# Designing an antibody against an archaeal uL30-like protein

The target is an archaeal protein with the ferredoxin-like fold of large ribosomal subunit protein uL30, and the sequence may cover just one domain. The site is a glycine-rich loop and a neighbouring helix, both carrying basic side chains.

Target: MPKIAIILIRGTTGMRHDIKGALHQLKLTRKNHCVLLENAPKGLLLKIKDYVAFGEVDAATEKALLAKGDAPYALHPPVGGFRGGIKHAYPKGALGNRGEKINALIKSMLQ

Starting antibody Fv: VH: EVQLVQSGAEVKKPGSSVKVSCKASGGIFSNDYVSWVRQAPGQGLEWMGGIRPSAKSANYAQKFQGRVTITADESTSTAYMELSSLRSEDTAVYYCARLQYKGDIWEYSWGQGTLVTVSS VL: NFMLTQPHSVSESPGKTVTISCTRSSGDDFEYGVYWYQQRPGSAPTTVIYRDDERQSGVPDRFSGSIDSSSNSASLTISGLKTEDEADYYCQSYDDDTVRQVFGGGTKLTVL

A model of the two together, with the target as the first chain:
């Protein structure tokens, strides 16, 4: 099964305590940090969707992330910036479920 | 505020190399993305490559792979583009462009351009 | 790989509205965003629009950018056209696979 990448996009200022706790358990405590999960419960994804980008990674993207060492993977800001800023949901912006489009985003953040 | 200052115009012979500099001021250079774009006389803009100064490698346009080297010196906030094996069709104005991350907004600035003339 | 196609030239009278199109030849929508640059004769380019519809600081609000996903195109719209708007305009986006930049061929705007 393909792994799910989760990237913290928004800062934690003003974040609800339960959301911050969920992100902390995922080791997503710094902007542009990324983790890979084999299983990502829908409830978890819905809880954090307004602060992260996520989607299913392909083999090339997984390999590139694993080559960086241990999670969380520290990514660079995306080369082209984020569409619509960091506070809007995909497709108008960066947040939430991007499906396979997460691979292009990660690729621009590895540059 | 002047963000990017490029080195001066150069006249080169075919087969030689040119190295153009682009000095950034303001902001945190290491987190930026610096692109090199050229414009031949009467032509459009053509991307050559780019670099994030904190990264170890540059990304190059396929057309220039093998002829262009893009580097950055974080200590001087300066990016460089070196184009080798110059031909007359490499006569162009060479621009650097800087994408700066400023929290929720991005600022995209251009250098003044560097004319490189390749003639025998 | 893909190309960005712009009309070679457009013209319109002062005070009117002009729209410059930028069409992606293949691939998905403009995932990495669309940028618009203005270049007056003899000058370096300046950024007008970054990330689809966000104006660069100092750019008048009569300049606007938009995306039409159904036609896989982006547009730069200039309302209240002024003679000082006469320039070349370029769109730019990124290749999804390689994260390389792709420029449109440019559009010469003439204000009659």
């Amino acid at each position: 099964m393909p792994k799910i990448a989760i990237i913290l996009i928004r800062g934690t200022t003003g974040m609800r305590h339960d959301i911050k706790g969920a992100l902390h358990q995922l080791k997503l405590t710094r902007k542009n940090h990324c983790v890979l999960l084999e299983n990502a419960p829908k409830g978890l994804l819905l809880k954090i969707k307004d602060y992260v980008a996520f989607g299913e990674v392909d083999a090339a993207t997984e390999k590139a992330l694993l080559a960086k060492g241990d999670a969380p993977y520290a990514l660079h800001p995306p080369v082209g910036g984020f569409r619509g800023g960091i506070k809007h949901a995909y497709p108008k912006g960066a947040l939430g479920n991007r499906g396979e489009k997460i691979n292009a985003l990660i690729k621009s953040m590895l540059q | 505020e002047v963000q990017l200052v490029q080195s001066g115009a150069e006249v080169k012979k075919p087969g030689s190399s040119v190295k153009v500099s682009c000095k950034a001021s303001g902001g945190i250079f290491s987190n930026d993305y610096v692109s090199w774009v050229r414009q031949a006389p009467g032509q459009g803009l053509e991307w050559m490559g780019g670099i994030r100064p904190s990264a170890k490698s540059a990304n190059y346009a396929q057309k220039f792979q093998g002829r262009v080297t893009i580097t950055a010196d974080e200590s001087t906030s300066t990016a460089y583009m070196e184009l080798s094996s110059l031909r007359s069709e490499d006569t162009a104005v060479y621009y650097c462009a800087r994408l700066q991350y400023k929290g929720d907004i991005w600022e995209y600035s251009w250098g003044q351009g560097t004319l490189v003339t390749v003639s025998s | 790989n893909f190309m960005l196609t712009q009309p070679h030239s457009v013209s319109e009278s002062p005070g009117k509205t002009v729209t410059i199109s930028c069409t992606r030849s293949s691939g998905d929508d403009f995932e990495y965003g669309v940028y618009w640059y203005q270049q007056r004769p003899g000058s370096a380019p300046t950024t007008v629009i970054y990330r689809d519809d966000e104006r660069q600081s100092g750019v008048p609000d009569r300049f606007s950018g938009s995306i039409d996903s159904s036609s896989n195109s982006a547009s730069l719209t200039i309302s209240g056209l002024k003679t000082e708007d006469e320039a070349d305009y370029y769109c730019q986006s990124y290749d999804d696979d390689t994260v390389r930049q792709v420029f449109g061929g440019g559009t010469k705007l003439t204000v009659l």

All structures and outcomes here are computed; none of these antibodies has been made or tested.

H: and L: mark the heavy and light chains, each numbered sequentially, and unprefixed residues belong to the target. Initially, the antibody packs around Pro77, Val79 and Gly80 and pairs acidic side chains with Arg83, Lys87 and Arg98. Each design is built from and compared with the reference, the best design so far.

## 1. H:R52N + L:D96Q + L:V99D

Problem: H:Arg52 lies against His76 and hydrogen-bonds to the Pro77 backbone, L:Asp96 grazes Lys107, and L:Val99 contacts Val79, Lys107 and Gln111. What follows from replacing all three?

Solution: A large predicted loss. No reliable binding pose emerges, so we can only infer that shortening the arginine or placing a charge beside nonpolar Val79 is costly.

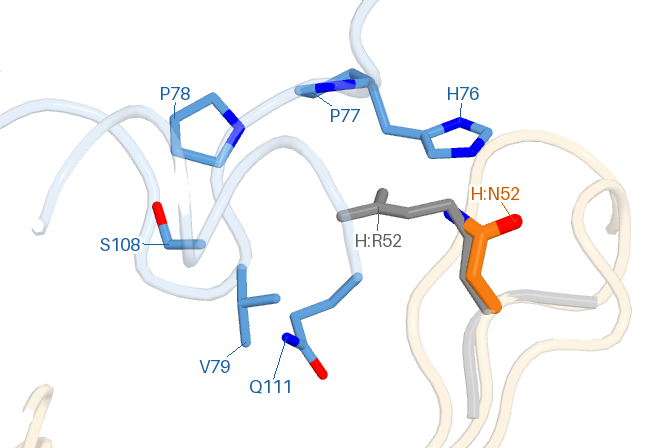
H:R52N overlaid on the earlier pose near His76 and Pro77, with the old side chain gray, the new orange and target residues blue. The close-ups each come from a single predicted structure, whose polar contacts are dashed; the text goes by what most predictions agree on, which may be fewer bonds.

## 2. H:N31D + H:Y101F

Problem: H:Asn31 has no stable contact, while H:Tyr101 hydrogen-bonds to Lys31. What happens when we add an acid and remove a hydroxyl?

Solution: The pair brings a predicted gain and is carried forward. H:Asp31 meets Pro77, and H:Phe101 rests against Ile86. Nonpolar packing may outweigh the lost bond, but either mutation could be responsible.

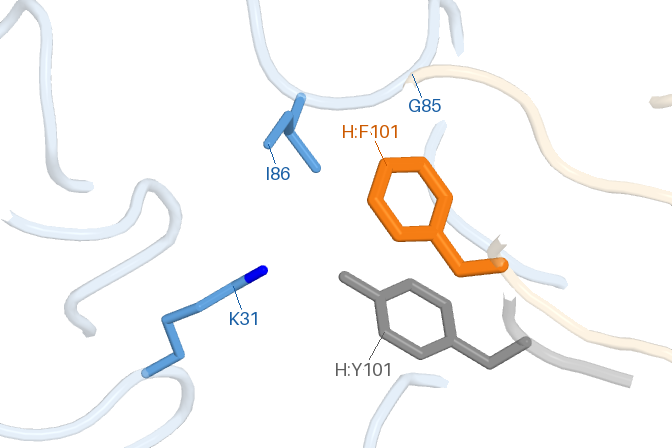
H:Y101F beside Lys31, Gly85 and Ile86.

## 3. H:F101S + L:Y35Q

Problem: H:Phe101 touches Ile86, and L:Tyr35 covers Gly80 and bonds to its backbone. How do smaller polar residues compare?

Solution: They give a predicted loss. Neither keeps a stable contact, the pose shifts, and H:Leu99 also leaves Gly80. Glycine exposes its backbone to close packing, which a flat ring probably exploits better.

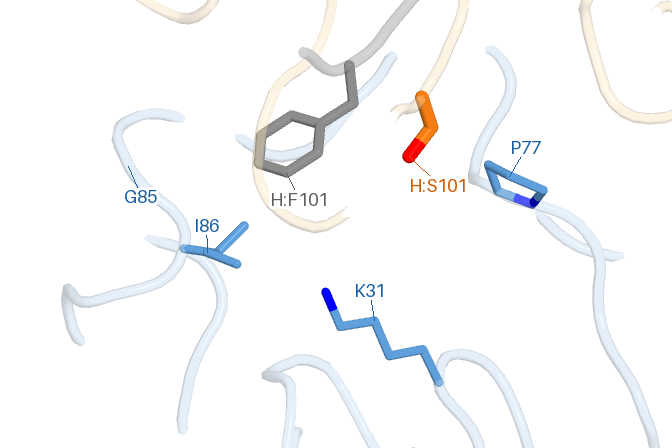
H:F101S near Lys31, Pro77 and Ile86.

## 4. H:Y33V + H:F101R + L:D52S

Problem: H:Tyr33 contacts Val79, H:Phe101 contacts Ile86, and L:Asp52 forms a salt bridge with Arg83. How does a less aromatic, more positive surface fare?

Solution: The predicted loss is large. H:Val33 still reaches Val79, but H:Arg101 sits near like-charged Lys31 and L:Ser52 releases Arg83. The broken bridge is a plausible cause, even though other acids now pair with Arg83.

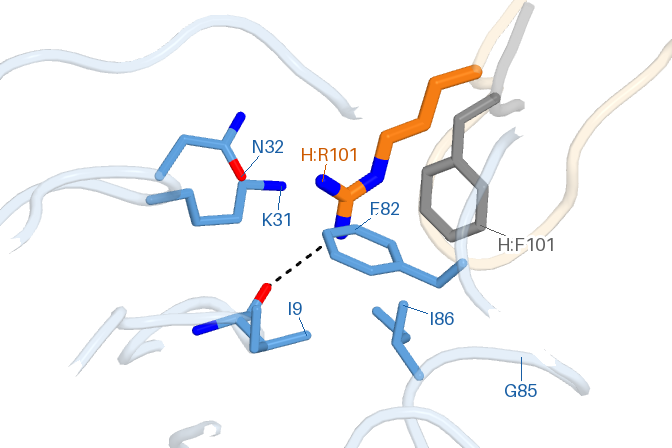
H:F101R among Lys31, Phe82 and Ile86.

## 5. H:W106V + L:Y50I + L:D53G

Problem: H:Trp106 spans Pro77, Pro78, Gly81 and Phe82. Framework residue L:Tyr50 bonds to the Gly80 and Phe82 backbones, and L:Asp53 brushes Arg83. What does shrinking them do?

Solution: The prediction is essentially unchanged, and the reference stays. None of the replacements holds a contact. New interactions elsewhere, including a bond from H:Asp104 to the Ile86 backbone, may compensate.

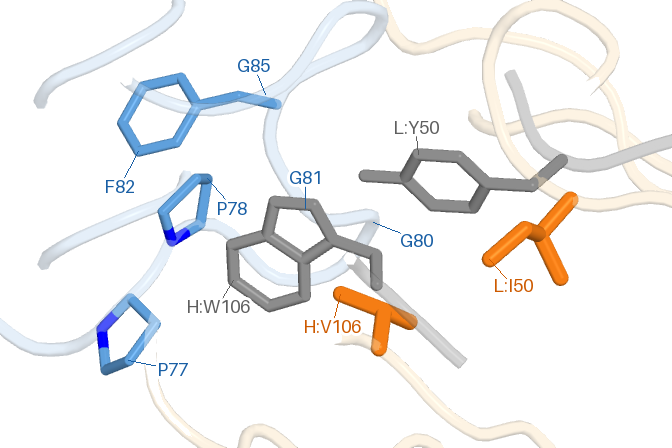
H:W106V + L:Y50I around Pro77, Gly80, Gly81 and Phe82.

## 6. H:F101K + L:Y32H + L:Y50G

Problem: H:Phe101 meets Ile86, L:Tyr32 meets Ala104, and L:Tyr50 bonds to the loop backbone. What if all three rings are replaced?

Solution: A predicted gain makes this the reference. L:His32 lies against Gly80 and bonds to the Gly81 backbone, while L:Gly50 makes no stable contact. H:Lys101 touches Pro77 but approaches Lys31. The histidine's hold on the loop may offset that repulsion, although its effect is not isolated.

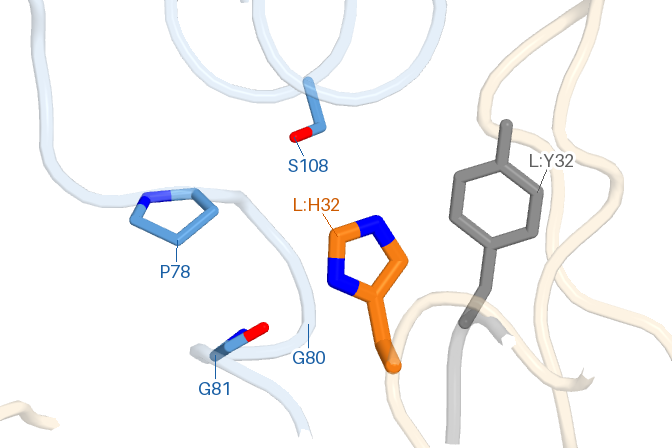
L:Y32H near Gly80 and Gly81, with the old binder overlaid on the new pose.

## 7. H:K101F + L:F30T + L:H32W

Problem: H:Lys101 touches Pro77, L:Phe30 grazes Arg83, and L:His32 engages Gly80 and Gly81. Does redistributing aromatic bulk change anything?

Solution: Yes, it produces a predicted loss. H:Phe101 keeps Pro77 and L:Thr30 bonds to Tyr90, but L:Trp32 only skims Arg83. Giving up the histidine's loop contacts may contribute.

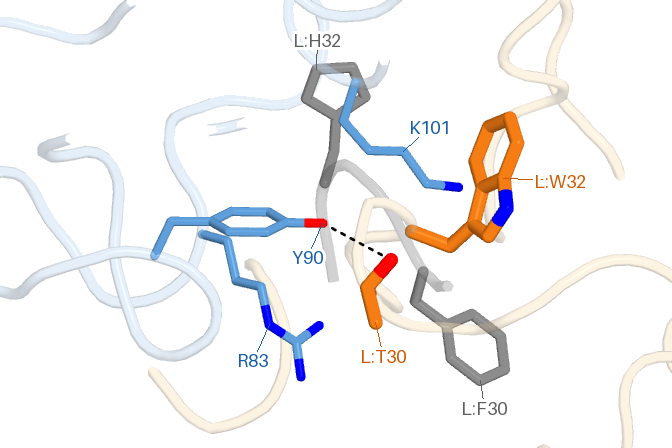
L:H32W + L:F30T near Arg83, Tyr90 and Lys101, with the old binder overlaid on the new pose.

## 8. L:H32L + L:G33E + L:D97Q

Problem: L:His32 holds Gly80 and Gly81, whereas L:Gly33 hardly reaches Arg83 and L:Asp97 hardly reaches Lys107. What comes of adding a leucine and relocating a negative charge?

Solution: We get a large predicted loss. L:Glu33 forms a salt bridge with Arg83, and the backbones of L:Leu32 and L:Gln97 bond to Arg83 and Lys107, respectively. These additions apparently cannot make up for losing the histidine's contacts, or perhaps the glycine's flexibility.

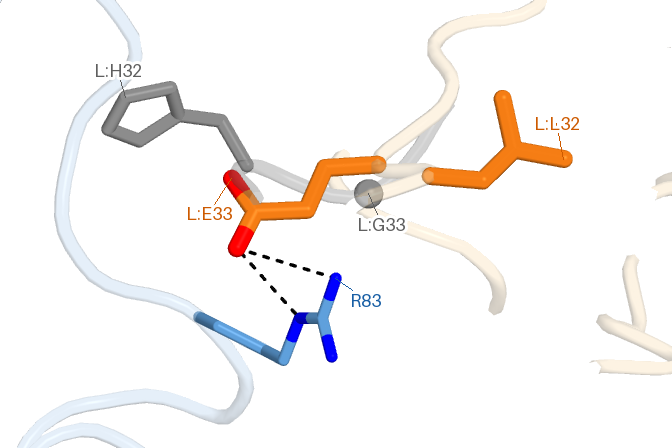
L:H32L + L:G33E beside Arg83, with the old binder overlaid on the new pose.

## 9. L:D28Y + L:D29L + L:D52N

Problem: L:Asp28 pairs with Lys101, L:Asp29 bonds to Tyr90, and L:Asp52 engages Arg83 and the Gly84 backbone. How do neutral residues perform here?

Solution: The design suffers a large predicted loss, with no dependable pose. Removing three acids probably weakens attraction to this basic site; asparagine resembles aspartate in shape but cannot form its salt bridge.

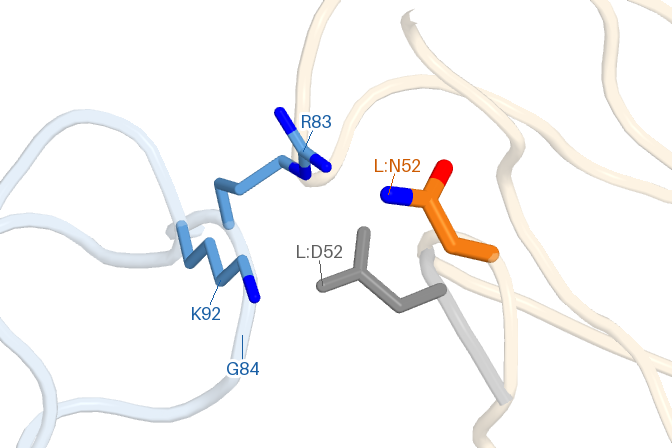
L:D52N overlaid on the earlier pose near Arg83, Gly84 and Lys92.

## 10. L:H32W + L:V99I

Problem: L:His32 sits at Gly80 and Gly81, and L:Val99 lies among Val79, Lys107, Ser108 and Gln111. What does enlarging both do?

Solution: It causes a large predicted loss. L:Trp32 settles on the helix at Ala104, Leu105 and Ser108, while L:Ile99 retains only Lys107 and Ser108. Both give up the loop, suggesting that helix packing is a poor substitute here.

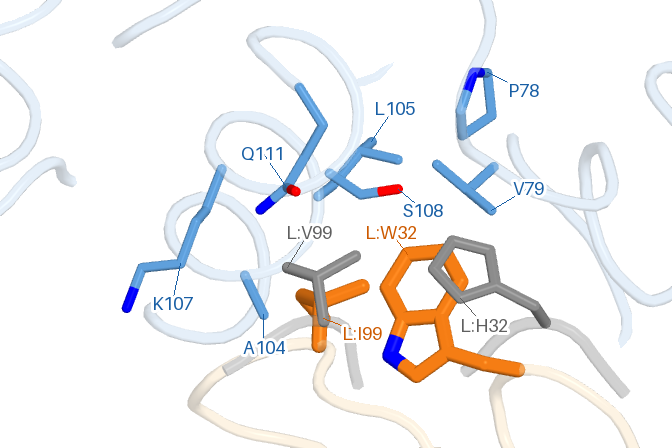
L:H32W + L:V99I with Val79, Ala104, Lys107 and Ser108.

## 11. H:K101F + L:Q101W

Problem: H:Lys101 contacts Pro77 near Lys31, and L:Gln101 has no lasting contact. What do two aromatic replacements offer?

Solution: The result is a predicted loss. H:Phe101 stays on Pro77, and L:Trp101 reaches Val79 and Gly80, but H:Leu99 loses Gly80. The tryptophan may be displacing existing packing.

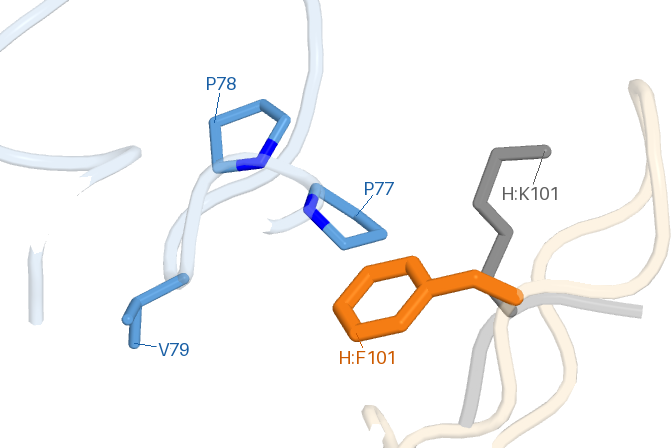
H:K101F beside Pro77, Pro78 and Val79.

## 12. H:R52V + L:F30E + L:D52W

Problem: H:Arg52 touches His76 and bonds to the Pro77 and Gln111 backbones. L:Phe30 brushes Arg83, with which L:Asp52 pairs. What if the charged residues turn hydrophobic and the phenylalanine acidic?

Solution: A large loss is predicted, and no trustworthy pose remains. Valine cannot reproduce the arginine's hydrogen bonds, nor tryptophan the salt bridge, so either could be the cause.

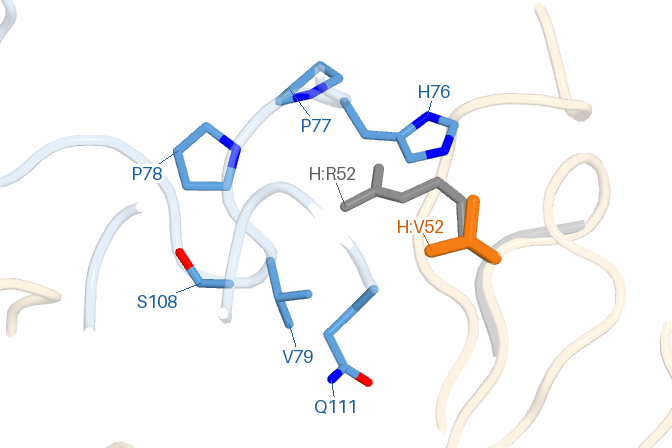
H:R52V overlaid on the earlier pose near His76, Pro77 and Gln111.

## 13. L:V99L + L:Q101W

Problem: L:Val99 contacts Val79, Lys107, Ser108 and Gln111, while L:Gln101 has no stable partner. How does extra hydrophobic bulk fare?

Solution: It yields a predicted loss. L:Leu99 keeps just Lys107 and Gln111. As in design 11, L:Trp101 covers Val79 and Gly80 while H:Leu99 leaves Gly80, which supports the idea of crowding.

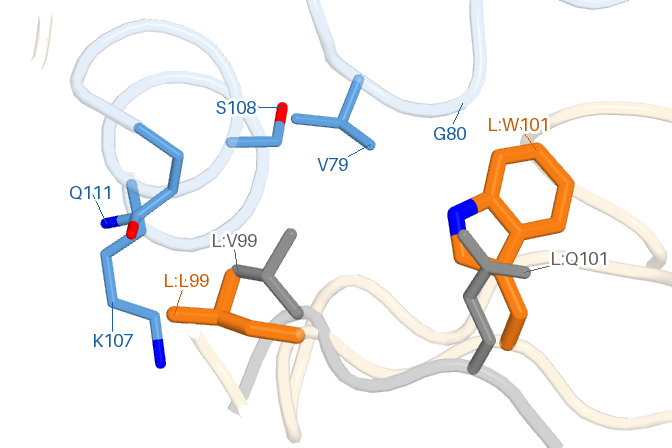
L:V99L + L:Q101W around Val79, Gly80, Lys107 and Gln111.

## 14. H:K101F + H:W106Q + L:Y94F

Problem: H:Lys101 touches Pro77, H:Trp106 covers Pro77, Pro78, Gly81 and Phe82, and L:Tyr94 meets Val79 and Gly80. What does this rearrangement of rings bring?

Solution: A predicted gain, and a new reference. H:Gln106 contacts Gly81 and Phe82 and bonds to the Phe82 backbone. H:Phe101 spreads across Pro77, Gly81 and Phe82, and L:Phe94 preserves the tyrosine's packing. Since H:K101F accompanies losses in designs 7 and 11, its value may depend on room vacated by the tryptophan.

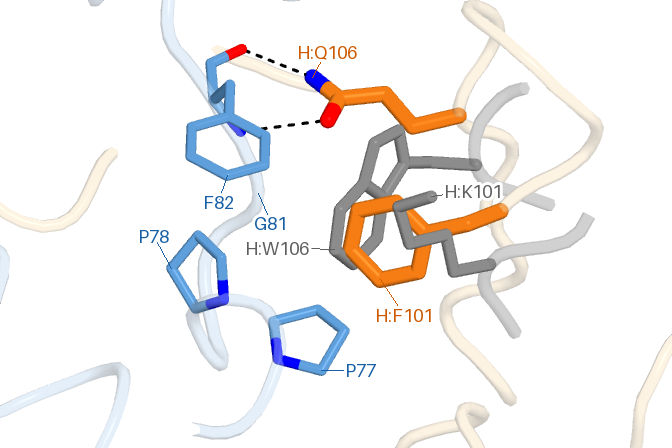
H:W106Q + H:K101F against Pro77, Pro78, Gly81 and Phe82.

## 15. H:N59S + L:R51D + L:V99Q

Problem: H:Asn59 grazes Gln111, and L:Val99 links Val79 with the helix. L:Arg51 bonds to the Gly80 and Gly81 backbones but lies beside like-charged Arg83. What happens when a charge reversal joins two polar mutations?

Solution: Together they give a predicted loss. H:Ser59 still grazes Gln111, L:Asp51 bonds to the Gly84 and Gly85 backbones without forming a salt bridge to Arg83, and L:Gln99 loses Val79 and Gln111. Contact with the loop's centre may matter more than relieving repulsion.

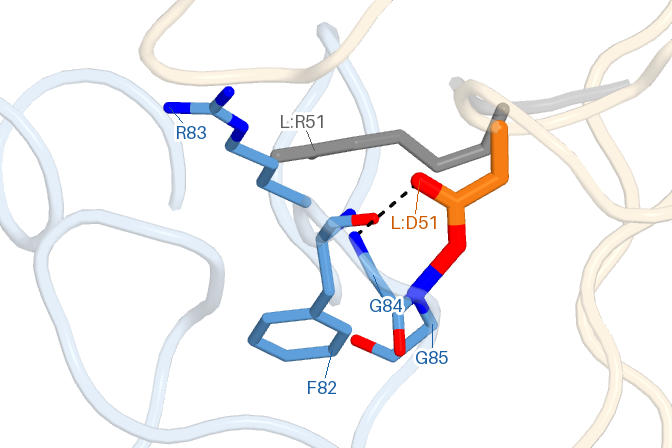
L:R51D near Arg83, Gly84 and Gly85, with the old binder overlaid on the new pose.

## 16. H:S57K + H:Q106W + H:Y108L

Problem: H:Gln106 bonds to the Phe82 backbone, while H:Ser57 and H:Tyr108 lack stable contacts. How does tryptophan compare in this setting?

Solution: The design shows a predicted loss. H:Trp106 touches Gly81 and Phe82 without the hydrogen bond, and H:Phe101 loses Phe82. H:Lys57 and H:Leu108 remain unengaged, making the tryptophan the likeliest cause, though indirect effects are possible.

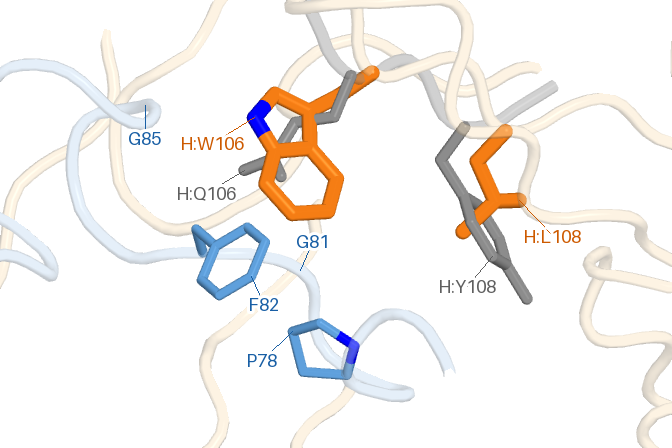
H:Q106W + H:Y108L with Pro78, Gly81 and Phe82.

## What does this target want?

Design 14 is the best overall, with a large predicted gain over the start and a confidently modelled interface. It carries H:N31D + H:Y101F + H:W106Q + L:Y32H + L:Y50G + L:Y94F.

Final antibody: VH: EVQLVQSGAEVKKPGSSVKVSCKASGGIFSDDYVSWVRQAPGQGLEWMGGIRPSAKSANYAQKFQGRVTITADESTSTAYMELSSLRSEDTAVYYCARLQFKGDIQEYSWGQGTLVTVSS VL: NFMLTQPHSVSESPGKTVTISCTRSSGDDFEHGVYWYQQRPGSAPTTVIGRDDERQSGVPDRFSGSIDSSSNSASLTISGLKTEDEADYYCQSFDDDTVRQVFGGGTKLTVL

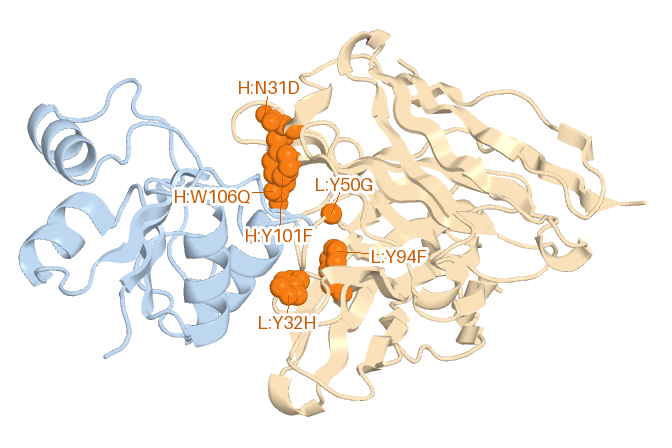
The final complex, with the target pale blue, the antibody pale orange and side chains that differ from the start as orange spheres.

Every design combines mutations, so lessons about single positions are inferences. The predictions favor close packing along Pro77 to Phe82, supplied by rings at H:Tyr33, H:Phe101, L:Tyr35 and L:Phe94, together with H:Leu99 and compact L:Val99. They also favor hydrogen-bond donors facing the loop's exposed backbone: H:Arg52, H:Gln106, L:Tyr35 and L:Arg51. L:His32 fares better than tryptophan or leucine, although its contacts vary, ending at Ala104.

Around this centre, the predictions favor acids matched to basic residues: L:Asp52 with Arg83, H:Asp104 with Lys87, L:Glu31 with Arg98 and L:Asp97 with Lys107.

They argue most strongly against replacing L:Asp52 or H:Arg52, which always accompanies a large predicted loss. They also discourage making L:Val99 larger or polar, swapping L:Gln101 for tryptophan, and accepting new contacts that pull H:Leu99 away from Gly80.